Fitting a minibinder to a bacterial response regulatory domain

How do you cover a protein surface where greasy side chains lie among charged ones? Burying hydrocarbon is generally favorable, but a charge stripped of water needs a partner, and a binder has to manage both at once. That was the problem posed by our target, a bacterial response regulatory domain-containing protein.

The target sequence was: MNTQRKTKKTKILIVDDDFDYLLQQKLILEAEGHEVITAENESQAKEIINTQDFDLAIVDLMMEDMDSGFILSYEIKKKHPLTPVIIVTAVKSQTGFSFESITQEEKKWIKADLILAKPVRAEQILKEIQKLQAA

The starting minibinder, 91 residues long, was: STPSERLIAELERLLAEGERKLERIPGLKEEILQSDKNDLRSIVARRKSQVKAMTQEEAEEAAPLYVWLIKFVIWAMYFEKRDAAAEAAAQ

A model of the two together, with the target as the first chain:
Amino acid sequence: MNTQRKTKKTKILIVDDDFDYLLQQKLILEAEGHEVITAENESQAKEIINTQDFDLAIVDLMMEDMDSGFILSYEIKKKHPLTPVIIVTAVKSQTGFSFESITQEEKKWIKADLILAKPVRAEQILKEIQKLQAA
Amino acid sequence: STPSERLIAELERLLAEGERKLERIPGLKEEILQSDKNDLRSIVARRKSQVKAMTQEEAEEAAPLYVWLIKFVIWAMYFEKRDAAAEAAAQ
Repeated sequence: MNTQRKTKKTKILIVDDDFDYLLQQKLILEAEGHEVITAENESQAKEIINTQDFDLAIVDLMMEDMDSGFILSYEIKKKHPLTPVIIVTAVKSQTGFSFESITQEEKKWIKADLILAKPVRAEQILKEIQKLQAA
Repeated sequence: STPSERLIAELERLLAEGERKLERIPGLKEEILQSDKNDLRSIVARRKSQVKAMTQEEAEEAAPLYVWLIKFVIWAMYFEKRDAAAEAAAQ
């Protein structure tokens, strides 16, 4: 029996070029009482960043020298400095080289609050929302 | 070349690219540019030291993460300093 809380509605921006994934996450998270804004490319995401507020951003686009995810992470933190940003990436290490090993020197520059390896499932997102609400 | 040698070379290439990217920011003060280059050099040096301590299998598996992390630092540093320099110039 959950005795502690009513979940506060969280407004979540999810950026991913996989439309089926976005729709699936939107349906699950909205069933849990949250509001989800989706963007499938950098241009859509920038419009949302510049015109709306949100409580959490989850960004997953390609990782290249002109990677939209790096650009969007910076733009979100610039426009919404208190909004947590989760970066999602296909890059994965299997032998102890995890994103937990990001050094304090690197954290000075990296403006993501959490970095997760794909696939990221709705239950992981719900856990992160719970952590944000417990703070 | 070995996987660790290739990764070290790639990290050195990224460092040089990052330094050039910072050098091209219009209006960035020289003392700030030098401080940022020193920060980037320190970050890359630590990662190279970690690679040198790896087995070749570990280096091969770690390479995408290390390259990704250094690219992220470079882009974040670049955007922050570009915008700060542009804001100062618009005063």

Every structure and every verdict on binding came from prediction, and none from measurement. Each design mutated the running best, which at first was the starting binder.

If I had to sum up the prediction for E80V, it'd be far worse. Glu80, on the binder's third helix, had rested against the target's Trp109, and with valine no reliable complex emerged. Perhaps the shorter, branched side chain lacked the reach or suited the helix poorly.

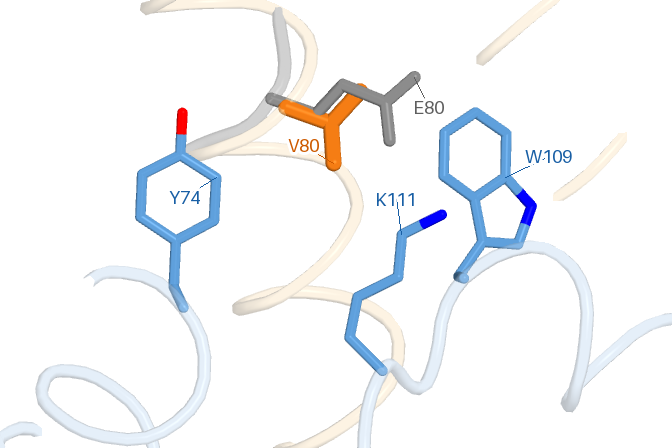
E80V, laid onto the earlier pose, with the old side chain gray, the new one orange, and target Tyr74, Trp109 and Lys111 blue. Throughout, dashed lines are the polar contacts of just the one model drawn; the text follows the consensus of the predictions, so the two can differ.

Here was the call for D36R, R47K, E61Q and F79K together: predicted binding was sharply down, and the binder's placement was uncertain. Its Arg47, on the second helix, had paired with target Glu106, and its Phe79 had covered target Ile71 and Tyr74. A charge on that greasy patch may have been costly, though no mutation was isolated.

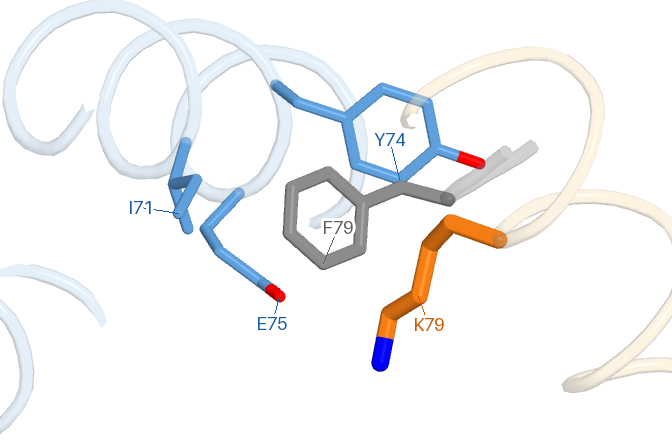
F79K beside target Ile71, Tyr74 and Glu75.

Our calculations indicated that I43D, A62F, P64D and W75Y together strongly disfavored complex formation. Binder Ile43 had lain against target Glu105 and Glu106, so an aspartate there might have been repelled. Without a trustworthy structure, the other mutations remained suspects too.

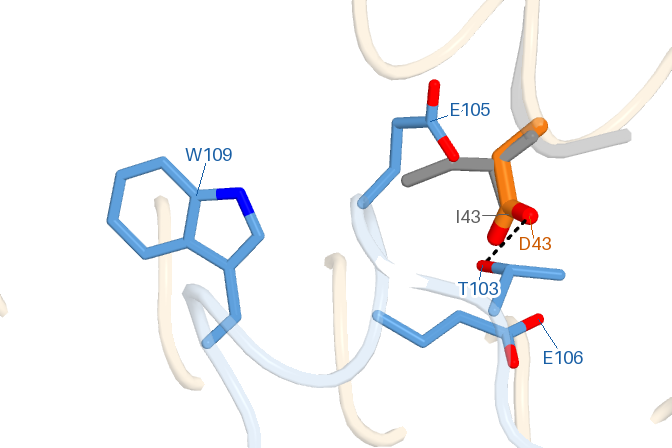
I43D near target Thr103, Glu105, Glu106 and Trp109.

Introducing D39W, W68I, L69N and D83Q greatly lowered predicted affinity and left the docking unresolved. The binder gave up the aspartates that had paired with target Lys108 and Lys78. It also lost a large ring against target Phe70 and Val91, and turned polar opposite target Ile102. Any of these could have mattered.

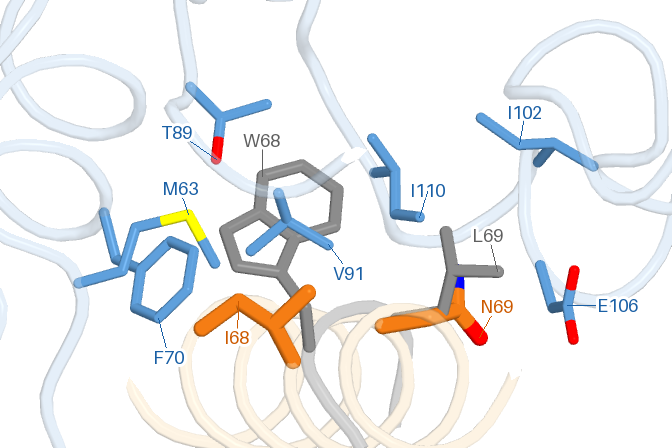
W68I and L69N, laid onto the earlier pose, near target Phe70, Val91 and Ile102.

In short, the forecast for M77V was much worse. Binder Met77 had leaned on target Trp109, and the variant found no convincing position. Flexible methionine can mold itself to an aromatic face, which stubby valine probably could not.

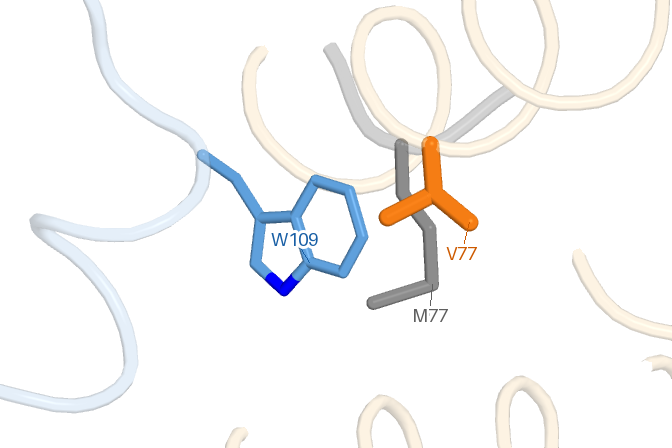
M77V beside target Trp109.

The call for K71L, F72A, V73W and M77K was that computed binding fell steeply, with no dependable structure. Binder Phe72 had nestled among target Phe70, Ile87 and Ile110, while binder Val73 and Met77 had met target Trp109. Size and charge changed together, so I couldn't assign blame.

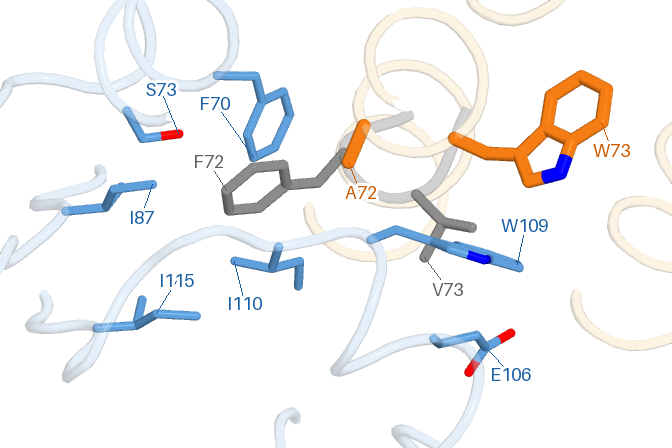
F72A and V73W among target Phe70, Ile87, Trp109 and Ile110.

The calculations suggested that D36E, L65M, Y66R and K71G weighed heavily against the complex, whose geometry became unclear. Binder Lys71 had paired with target Asp65 and touched target Phe70. Glycine could do neither, though that was only one possible cause.

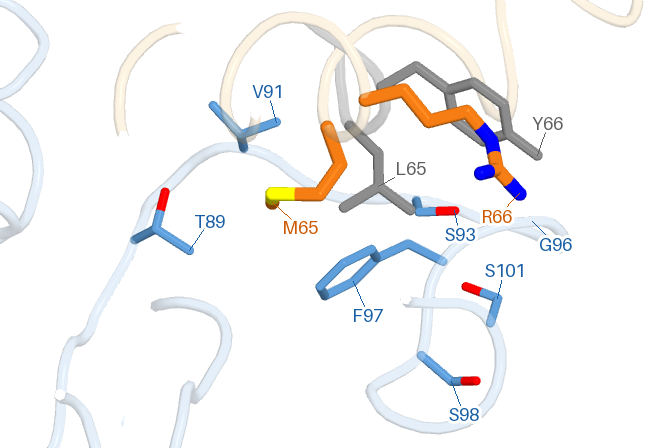
L65M and Y66R near target Phe97, Ser98 and Ser101.

Putting F79L into the binder raised its predicted affinity greatly, making this design the running best. Like phenylalanine, Leu79 on the third helix contacted target Ile71 and Tyr74 and kept a backbone hydrogen bond to Tyr74. Nearby, binder Trp75 gained target Ile71, while binder Val73 lost target Glu106 and Ile110. The smaller hydrophobic side chain may have let the helix settle more comfortably.

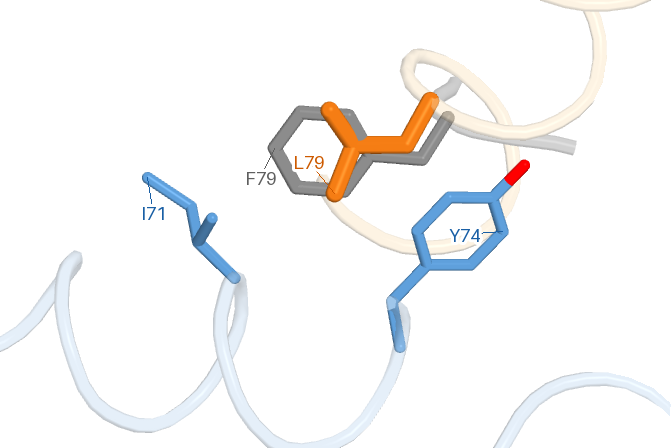
F79L against target Ile71 and Tyr74.

My summary of the prediction for R46H, M54W, E61Y and R82Y would be far worse. Binder His46 touched target Thr103, where arginine had formed a salt bridge to target Glu105. Binder residue 54 moved from target Phe97 to Thr95, and binder Leu79 lost its backbone hydrogen bond. New contacts, including binder Tyr61 on target Gln94, apparently did not compensate.

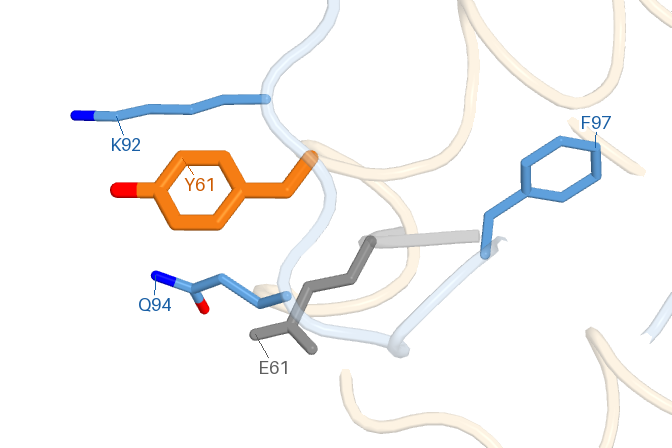
E61Y near target Lys92, Gln94 and Phe97.

For K71I, the call was a large drop in expected binding. Binder Lys71 had lain along target Phe70, and the variant could not be placed reliably. Lysine's long, flexible stem may have fitted that ring in a way branched isoleucine could not.

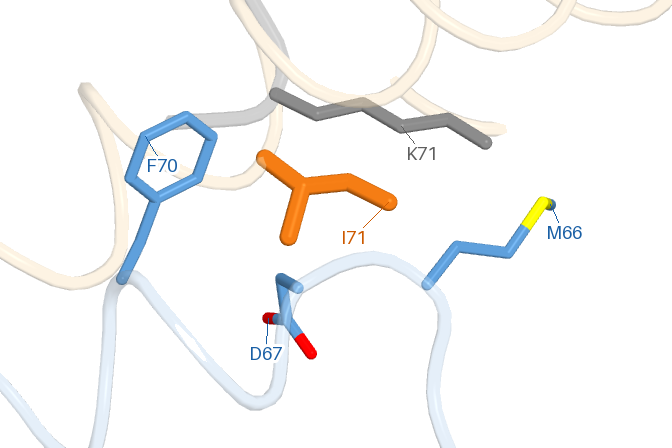
K71I beside target Met66, Asp67 and Phe70.

Our calculations indicated that D83W strongly disfavored association. Binder Asp83 had made a hydrogen bond to target Tyr74 and a salt bridge to target Lys78. With tryptophan, the binder sat differently and the ring only grazed target Gln94, suggesting that those polar links had helped to position the helix.

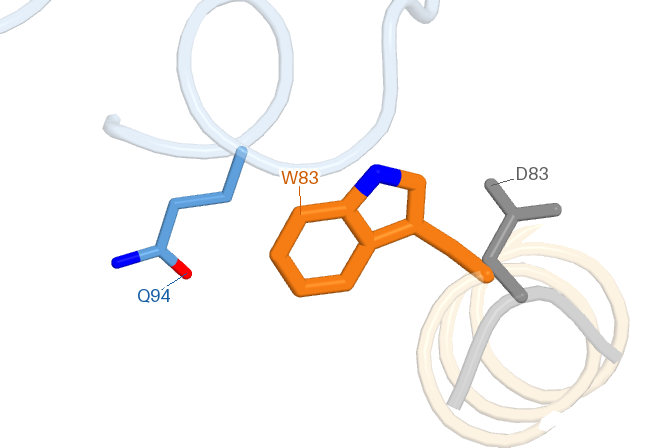
D83W near target Gln94, with the old binder laid onto the new pose.

Introducing L69F lowered modelled affinity. Binder Leu69 had touched target Ile102, and phenylalanine also reached target Phe97, Glu106 and Ile110. However, binder Ser42 lost its hydrogen bond to target Glu105, and binder Phe72 lost target Ile87. The ring may have won its contacts at its neighbors' expense.

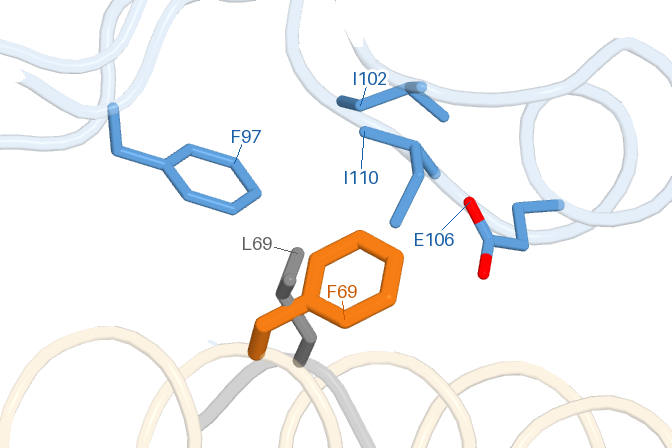
L69F among target Phe97, Ile102, Glu106 and Ile110.

Put briefly, L79V was predicted to be far worse. Valine kept contact with target Tyr74 but lost target Ile71 and the backbone hydrogen bond. Since leucine had also beaten phenylalanine, this position seemed to need sufficient reach without aromatic bulk.

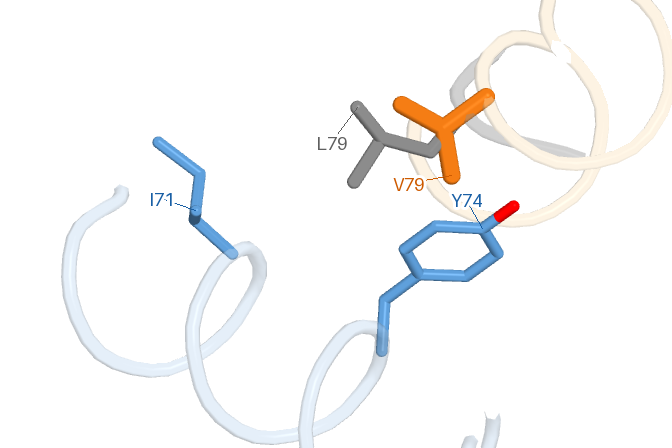
L79V beside target Ile71 and Tyr74.

Here was the call for D36E, L65I, L69M and F72A: predicted binding was down. Binder Ala72 retained target Phe70 and Ile110 but gave up Ser73, Ile87 and Lys111, while binder Ile65 traded target Phe99 for Ser93. Thinner packing was a plausible cause, but I couldn't pin it on one mutation.

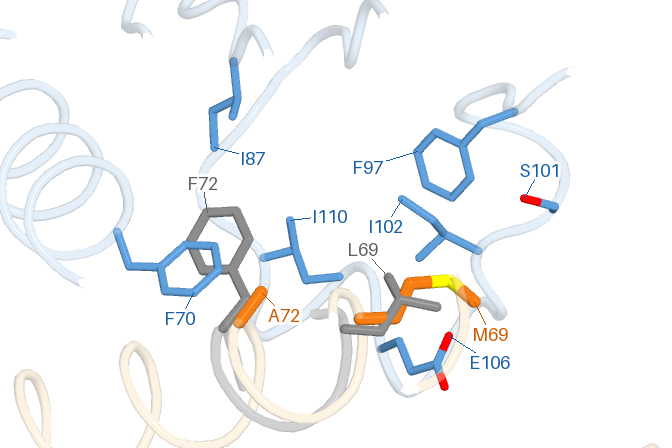
F72A and L69M near target Phe70, Ile87, Ile102 and Ile110.

By our calculations, A76G favored complex formation, and it joined F79L in the running best. Binder Ala76 had pressed against target Trp109 and Lys111, which glycine merely brushed, and binder Val73 regained target Glu106 and Ile110. Glycine usually costs helix stability, but removing a methyl group may have eased the neighboring fit.

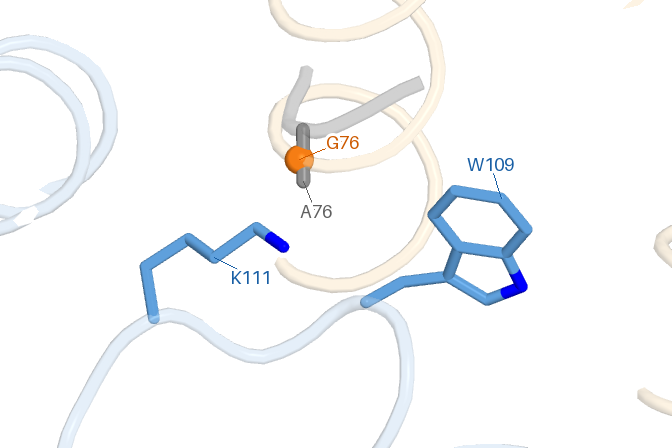
A76G beside target Trp109 and Lys111.

Adding E61Q, W68L, L69I and F72A raised predicted affinity, and all four were carried forward. Binder Trp68 had contacted target Phe70, Val91 and Ile115; leucine let go of Ile115 and added target Leu61, Met66, Thr89 and Phe99. Binder Ile69 picked up target Glu106, while binder Ala72 kept only target Phe70 and Ile110. The smaller side chains may have seated better together. F72A had also appeared in losing designs, so its own effect stayed unknown.

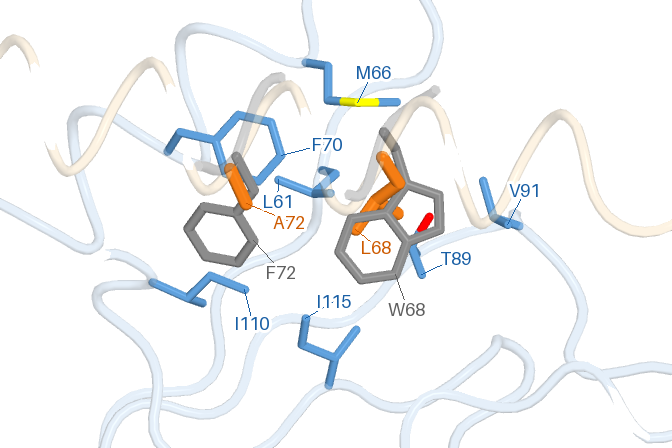
W68L and F72A among target Leu61, Met66, Phe70, Val91 and Ile110.

In a word, the prediction for L68N was worse. Binder Asn68 touched target Leu61 and made a hydrogen bond to target Thr89, but abandoned leucine's other packing. That bond probably could not repay the cost of putting an amide in a greasy pocket.

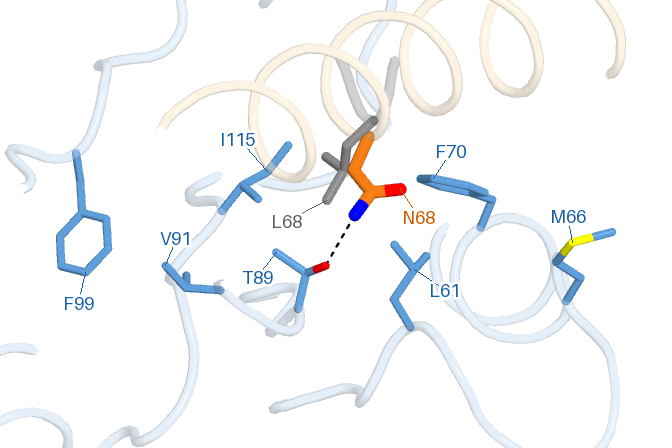
L68N among target Leu61, Phe70, Thr89 and Phe99.

The call for N38D was that computed binding stayed about flat, so the running best stood. Neither side chain at this second-helix position held a lasting contact with the target, which likely explained why the added charge mattered little.

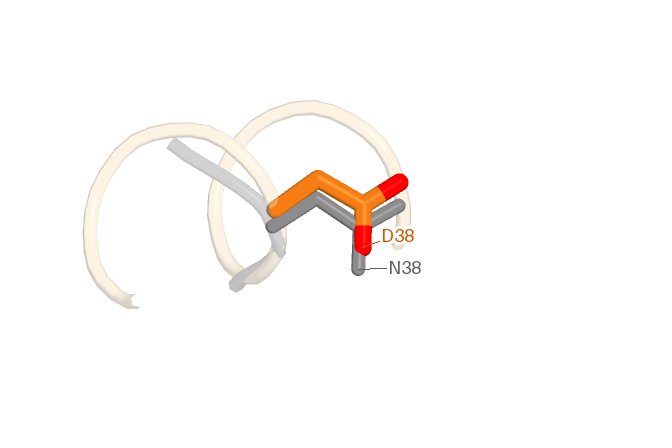
N38D, with no target residue close enough to draw.

Our calculations indicated that L68W was roughly neutral toward complex formation, and leucine stayed. Tryptophan covered much the same pocket, losing target Leu61 but adding target Ile87, Ile115 and a hydrogen bond to target Thr89. The pocket seemed to accept either hydrophobic shape, which argued against crediting W68L alone for the earlier gain.

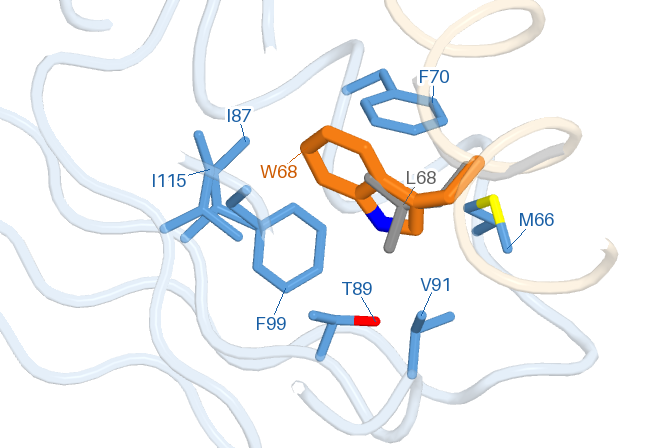
L68W among target Phe70, Ile87, Thr89 and Ile115.

The overall best carried E61Q, W68L, L69I, F72A, A76G and F79L, and was predicted to bind far better than the start, with a confidently modelled interface.

Its sequence was: STPSERLIAELERLLAEGERKLERIPGLKEEILQSDKNDLRSIVARRKSQVKAMTQEEAEQAAPLYVLIIKAVIWGMYLEKRDAAAEAAAQ

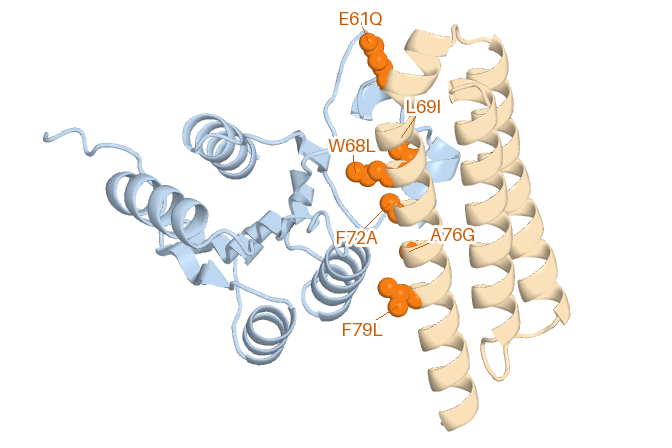
The whole final complex, with the target pale blue, the binder pale orange, and side chains that differ from the start as orange spheres.

So what did this target want? The predictions favored a third helix with a carefully sized hydrophobic face. That meant leucine or tryptophan at binder position 68, in the pocket around target Phe70 and Val91, and leucine at 79, against target Ile71 and Tyr74. Near target Trp109, they preferred glycine to alanine at binder position 76, and methionine to valine at 77. Binder Ile69 and Ala72 were supported only as part of a group.

Around that face, the favored designs kept complementary charges: binder Arg46 and Arg47 opposite target Glu105 and Glu106, binder Glu80 by target Lys111, and binder Asp83 by target Tyr74 and Lys78. In the binder, the predictions argued against asparagine at 68, aromatic bulk at 69, 79 or 83, and beta-branched side chains at 71, 77, 79 or 80. Shape and chemical match appeared to count for more than simply touching more of the target.